# Mutating a minibinder against a YfbU family protein

A loop tryptophan marked the site on the target, a YfbU family protein, where it formed a nonpolar patch with a valine and a phenylalanine. The binder was a 75-residue helical minibinder.

Target sequence: MDIKDKINTILLCDIAIHLGIETDIDPQLVKYAVSSGNDWVMKAEYSHLGVDEPSKEDRDFVTAVLNMYRGLSNAFRKLSDDEQKELVRDHHLKIHDGEIQLPGFDGNNECDYFSIIEAYQKIDRFPEQKQPIANTHSRTEHLYNAMLDEFKKIDAVNRSWDLSKEELASILSTAPRSF

Starting binder sequence: GSILYSENLTPEEREEKEKEFKEKIEEIKKRKKEMPDEDEDDIDKFIENSIFELAYRYPLFLEEAKEFYQELKSQ

This is the structural model for those sequences.
């Protein structure tokens, strides 16, 4: 925390104390912790607020997967009805309102990925992926990365998301399986 | 399947959607300028995330979203 942030926090604590705000947060303790360099006491006292945020790498990964499925869905909706039916059958796709639903994540080992999507949806981002996000019961990161590697090479944006059925099928061929 | 590009909207509704799209474009430009220049990977991710969001929210303006993407990449 730099000096500017410390000053701002101390001033907010002083305002809260002056106004007598009823809150679960003790502004006297926060002011002490920030002023003395003892931030660790805030983690100890407010552990319910200090749940570790998902890493930047995990947030970026999930965002890339979500954007890929948006791109796949944009391309999918442009295909003929017959091509759409073939892809759904061959790759076991779940479709909701023209949006391909991602197959999910491992509920035991990839819990942070579920949390990231839920957090996005609290701010109205990625609402097209319907809850609950499916449990694959096996790790998915490596499979989504293989899909992402191929999807990035296609450069969908510069093609106005105009991908062929075969290009979609190629990307979808490594998708995780939901049980 | 081009039902999402239906011309069912009145001229006023189309103009309103275009206004929203342009406002989002300006917001994206502003936020990009506020990002530190030293991390091109973060800037590239921001650009891609923004364009995929525009394409999702404003399917009537996909070609314009592509043109905007190309403009951002040329910087």
């Amino acid at each position: 925390m730099d000096i500017k942030d410390k000053i701002n926090t101390i001033l907010l604590c002083d305002i809260a104390i002056h106004l007598g705000i009823e809150t679960d947060i003790d502004p006297q303790l926060v002011k002490y912790a920030v002023s003395s360099g003892n931030d660790w006491v805030m983690k100890a006292e407010y552990s319910h607020l200090g749940v570790d945020e998902p890493s930047k790498e995990d947030r970026d990964f999930v965002t890339a997967v979500l954007n890929m499925y948006r791109g796949l869905s944009n391309a999918f909706r442009k295909l003929s009805d017959d091509e759409q039916k073939e892809l759904v059958r061959d790759h076991h796709l779940k479709i909701h309102d023209g949006e391909i639903q991602l197959p999910g994540f491992d509920g035991n080992n990839e819990c942070d990925y579920f949390s990231i999507i839920e957090a996005y949806q609290k701010i109205d981002r990625f609402p097209e992926q319907k809850q609950p996000i499916a449990n694959t019961h096996s790790r998915t990161e490596h499979l989504y990365n293989a899909m992402l590697d191929e999807f990035k090479k296609i450069d969908a944006v510069n093609r106005s998301w105009d991908l062929s059925k075969e290009e979609l099928a190629s990307i979808l061929s490594t998708a995780p399986r939901s049980f | 399947g081009s039902i999402l590009y239906s011309e069912n909207l009145t001229p006023e509704e189309r103009e309103e959607k275009e206004k929203e799209f342009k406002e989002k474009i300006e917001e994206i430009k502003k936020r990009k300028k506020e990002m530190p220049d030293e991390d091109e990977d973060d800037i590239d991710k921001f650009i891609e995330n923004s364009i995929f969001e525009l394409a999702y929210r404003y399917p009537l303006f996909l070609e314009e979203a592509k043109e905007f993407y190309q403009e951002l990449k040329s910087q």

All structures and binding effects here were computed, so experiments might show something different.

In the starting model, binder helix 2 laid I51, F52 and A55 against target W161, with salt bridges to either side. Binder helix 3 met target V157, N158, S160 and W161. Each variant was built from the incumbent, the best design so far, and compared with it.

## K45L and K66E

The K45L/K66E variant was predicted to lose much of its affinity. Binder K45 in helix 2 had formed a salt bridge with target D60, despite lying near target K56, and binder K66 in helix 3 had rested against target N158. The variant had no reliable docked position. Losing the salt bridge was a plausible cause, but the two mutations were not separated. The starting design stayed.

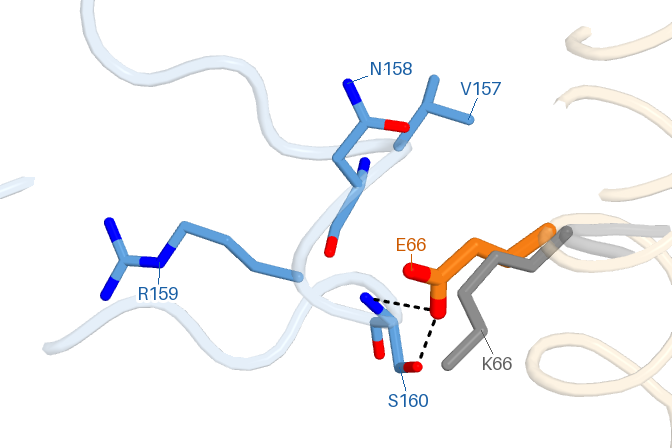
Binder K66E near target V157, N158 and S160, with the old side chain gray, the new one orange and target residues blue. In every panel, a dashed line is a polar contact in that particular model; the text counts only contacts that most of the models share.

## F52Y

Note re F52Y: predicted affinity improved. Binder F52 in helix 2 had touched target N67, G71, F151, V157 and W161. Tyrosine kept all but the G71 contact and added a hydrogen bond to W161. Its hydroxyl probably supplied a polar anchor while the ring preserved the packing. This variant became the incumbent.

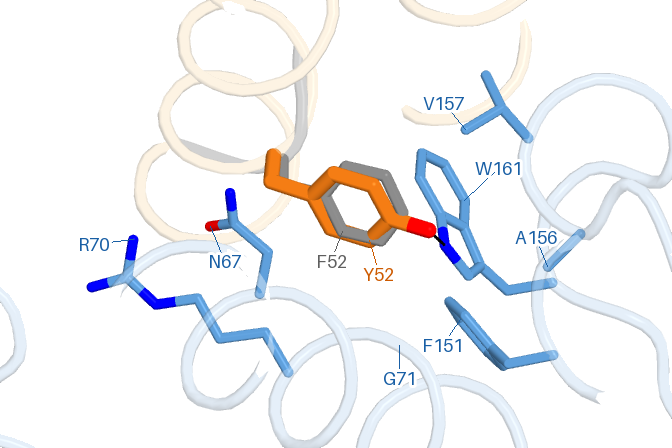
Binder F52Y among target N67, F151, V157 and W161.

## N49T and E63L

Entry note: the N49T/E63L variant was modelled to bind far less tightly than the incumbent. Binder N49 in helix 2 had hydrogen-bonded to target N67, and binder E63 in helix 3 to target S160. Threonine has a shorter reach and leucine has no polar group, so both bonds may have been lost. No trustworthy complex emerged, and neither mutation was kept.

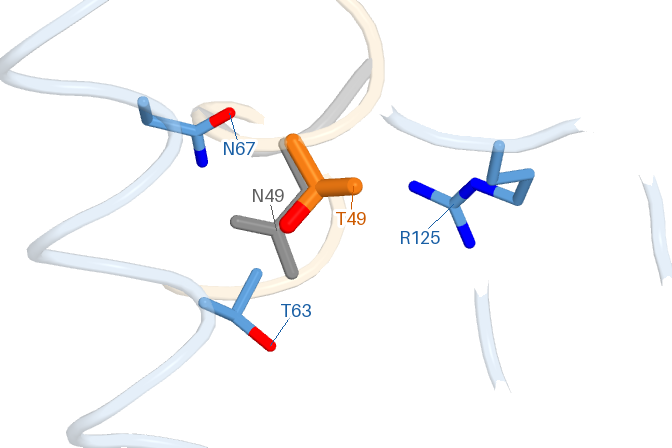
Binder N49T, overlaid on the earlier design's pose, near target T63, N67 and R125.

## E48L and L60S

For E48L with L60S, the predicted outcome was essentially unchanged affinity. Neither binder E48 in helix 2 nor binder L60 in the following loop had held a lasting contact with the target. The new L48 only grazed target V157, and S60 stayed out of the interface. The incumbent stood.

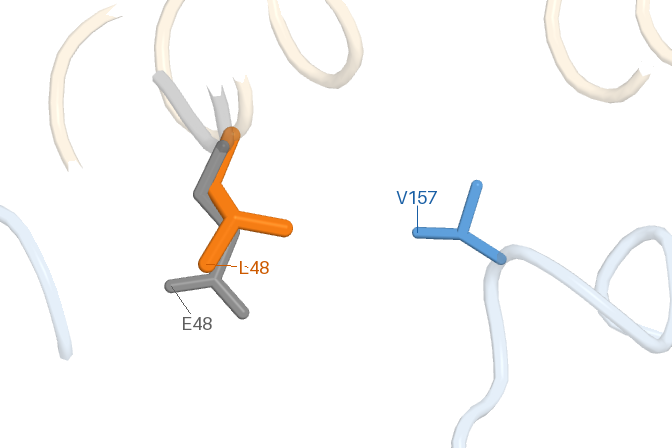
Binder E48L beside target V157.

## Y52L

With Y52L, the prediction was much worse binding. Binder Y52 had fitted against target N67, F151, V157 and W161, but the leucine variant could not be placed with confidence. Leucine lacks both the flat ring and the hydroxyl, which suggested that hydrophobicity alone was not enough here. Tyrosine stayed.

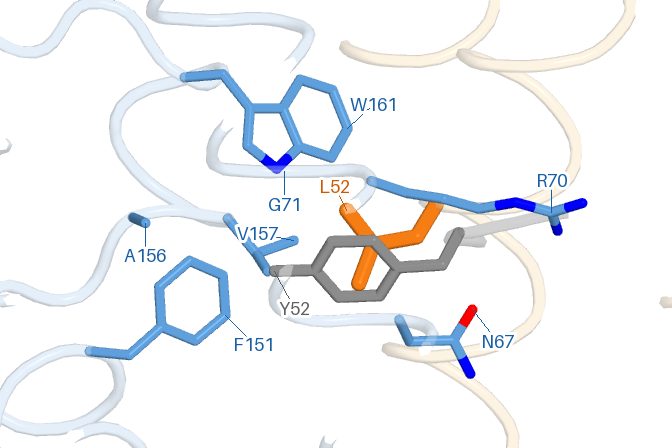
Binder Y52L among target N67, F151, V157 and W161.

## E16R and I51V

E16R and I51V, when placed in the incumbent, shifted predicted binding sharply for the worse. Binder E16 in helix 1 had made no stable target contact, whereas binder I51 had leaned on target W161. The variant's docking was uncertain. Trimming a methyl group beside the tryptophan offered the more direct explanation, although the charge reversal could not be excluded. Both were dropped.

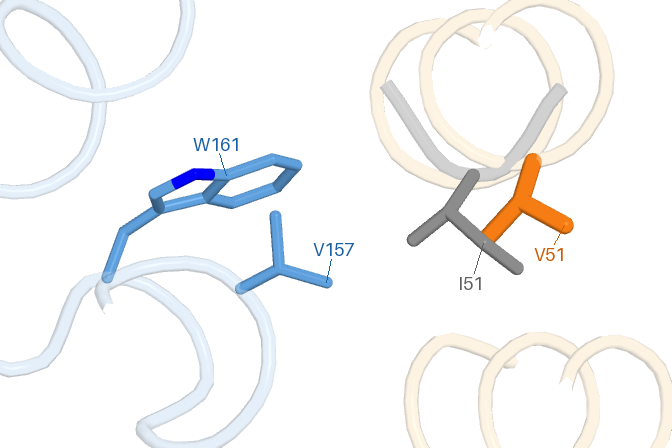
Binder I51V beside target V157 and W161.

## Y52L, A55G and Y69K

The Y52L/A55G/Y69K variant was expected to lose affinity heavily. Binder Y52 and A55 had both met target W161, and binder Y69 in helix 3 had covered target V157 and N158. No dependable bound arrangement remained. Y52L had already been damaging alone, so any further cost from the helix-loosening glycine or the charged lysine was hidden. None was carried forward.

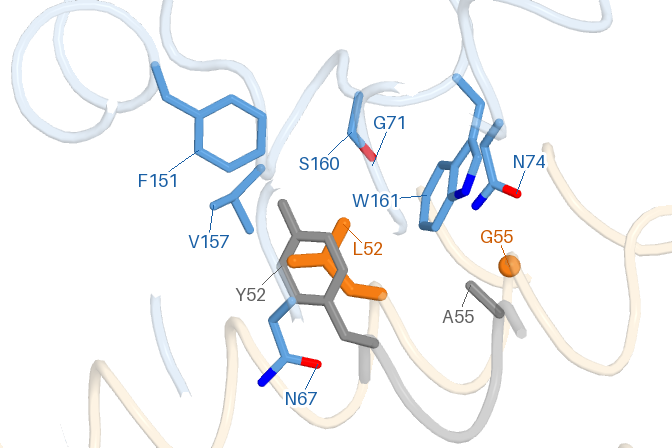
Binder Y52L and A55G near target N67, F151, V157 and W161.

## E48L

Note re E48L alone: predicted affinity weakened. As before, binder L48 just brushed target V157, where the glutamate had had no steady partner. These contacts did not explain the loss. Comparison with the earlier pair suggested that L60S had offset it. The incumbent was retained.

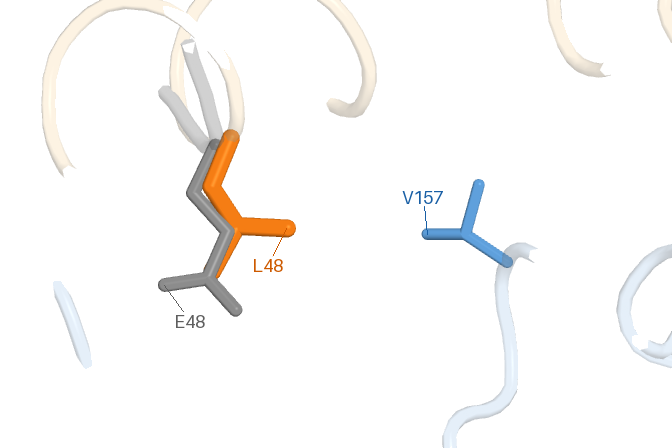
Binder E48L next to target V157.

## K45D, Y52L and Y69K

Entry note: the K45D/Y52L/Y69K variant was computed to bind far less tightly. It gave up the binder tyrosines at target W161 and N158, and replaced the lysine paired with target D60 by an acid likely to repel it. Its position on the target was unresolved. Y52L alone could have accounted for the result, and the set was discarded.

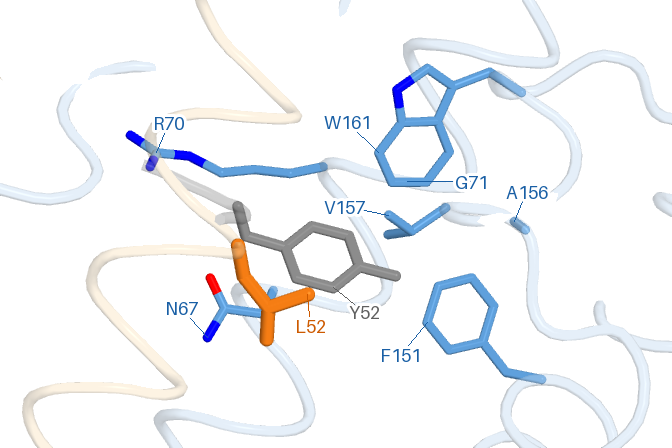
Binder Y52L with target N67, R70, F151 and W161.

## G1P and Y56V

For G1P with Y56V, the predicted outcome was a large loss of affinity. Binder G1, at the chain's start, had only skimmed target D97. Binder Y56 in helix 2 had lain against target R70, P127 and E128. The variant found no convincing placement. Valine was perhaps too short to span that surface, though it was not tested alone. Neither mutation was kept.

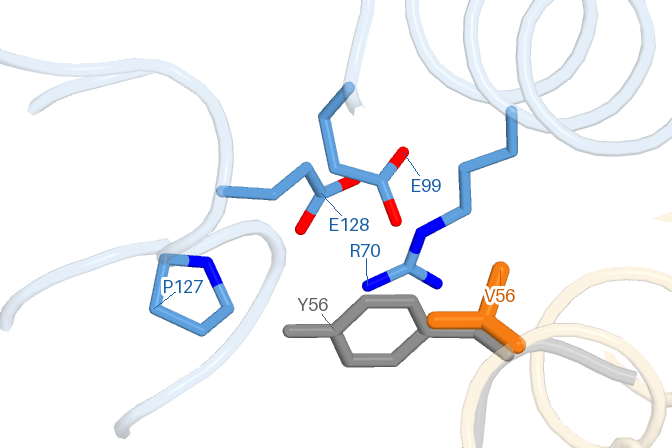
Binder Y56V, overlaid on the earlier design's pose, near target R70, P127 and E128.

## E27R, E48L and L62P

With E27R, E48L and L62P together, the prediction was better binding. Binder position 27 in helix 1 stayed off the interface, and binder L48 gained faint contact with target N67 and V157. Binder L62 had packed against target W161, while P62 merely grazed target S160.

The contacts did not account for the gain. Proline is often tolerated near the start of a helix, as here in helix 3, and may have adjusted its set, but no mutation could be credited individually. All three entered the incumbent.

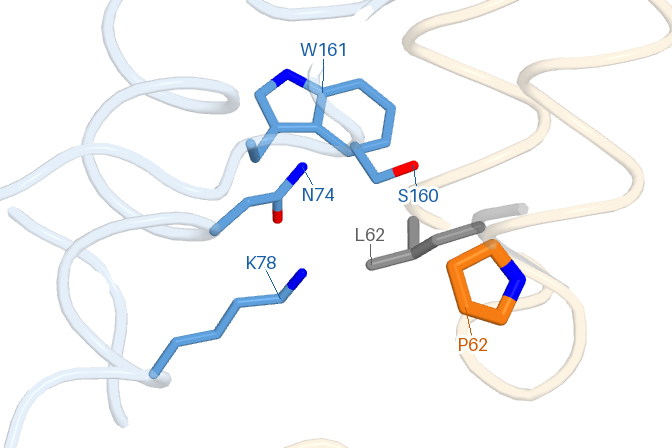
Binder L62P near target N74, K78, S160 and W161.

## Y69S

Y69S, when placed in the incumbent, moved predicted binding in a strongly unfavorable direction. The ring of binder Y69 had rested on target V157 and N158, and with serine no reliable complex was obtained. The small polar side chain probably left that surface uncovered. Y69 was retained.

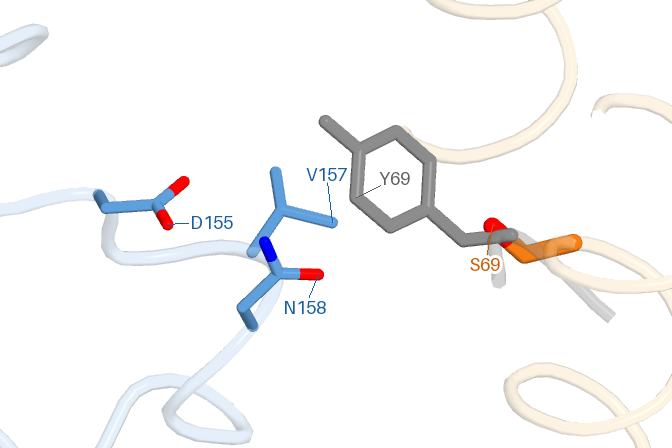
Binder Y69S near target D155, V157 and N158.

## K33A and L60S

The K33A/L60S variant was predicted to gain affinity. Neither binder position, 33 in helix 1 or 60 in the loop, held a steady target contact before or after. Elsewhere, binder Y52 gained packing against target R70 and G71, suggesting an indirect change in how the binder sat. A benefit from L60S would have fitted the earlier E48L comparison, but it was not isolated here. Both mutations were carried forward.

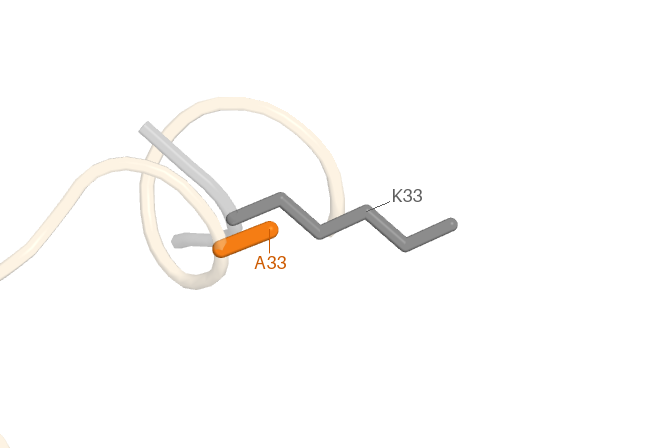
Binder K33A, with no target residue close enough to be drawn.

## Y69I

Note re Y69I: predicted affinity fell steeply. Isoleucine offered a nonpolar replacement for the binder ring lying on target V157 and N158, yet the variant could not be docked with confidence. Together with the serine result, this pointed to a need for tyrosine's reach, flat face or hydroxyl. The incumbent stood.

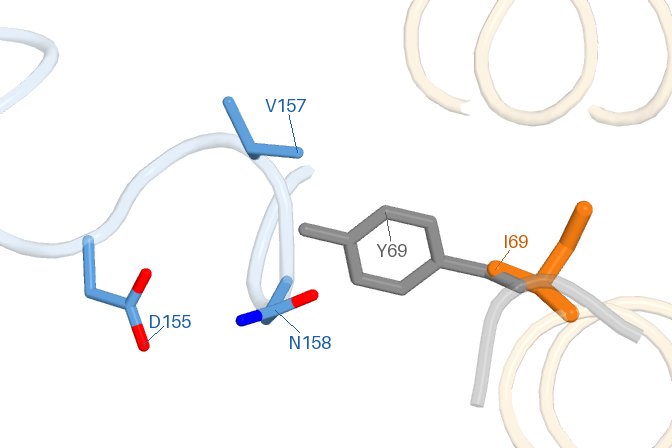
Binder Y69I near target D155, V157 and N158.

## A33K, Y69F and Q70E

Entry note: the A33K/Y69F/Q70E variant was modelled to bind far less tightly. A33K restored a binder lysine outside the interface. Y69F kept a ring for target V157 and N158 but removed the hydroxyl. Q70E put a charge on the helix 3 residue that had hydrogen-bonded to target N158. With no credible complex and simultaneous mutations, the loss could not be pinned on the hydroxyl. None was kept.

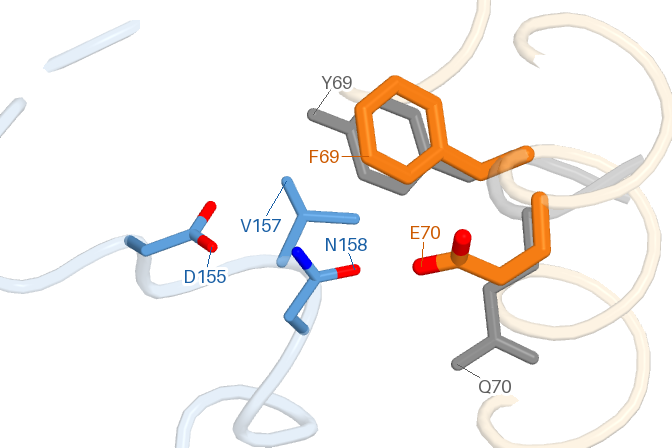
Binder Y69F and Q70E near target D155, V157 and N158.

## The final design

The best design carried E27R, K33A, E48L, F52Y, L60S and L62P. It was predicted to bind far better than the start, with a confidently modelled interface.

Final binder sequence: GSILYSENLTPEEREEKEKEFKEKIERIKKRKAEMPDEDEDDIDKFILNSIYELAYRYPSFPEEAKEFYQELKSQ

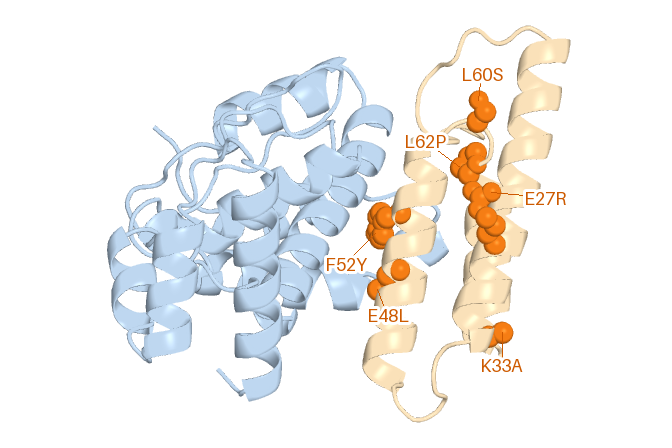
The final complex, with the target pale blue, the binder pale orange and side chains that differ from the start as orange spheres.

## What this target wanted from a binder

The predictions favored tyrosine at binder position 52, packed among target F151, V157 and W161 and hydrogen-bonded to the tryptophan. They also favored tyrosine at binder position 69, over target V157 and N158. Single mutations supported both. Evidence for keeping binder I51 and A55 on the nonpolar patch, and Y56 against target R70, P127 and E128, came only from combined mutations.

Around this core, the favored design matched charges, pairing binder D42 with target K56, binder K45 with target D60, binder E53 with target R70 and R125, and binder R57 with target D124. Binder N49, E63 and Q70 hydrogen-bonded to target N67, S160 and N158, respectively. None of these pairs was tested alone.

The predictions argued against leucine at binder position 52, serine or isoleucine at 69, E48L on its own, and combinations that removed polar partners. They left more room for change at the edge of the interface and beyond it.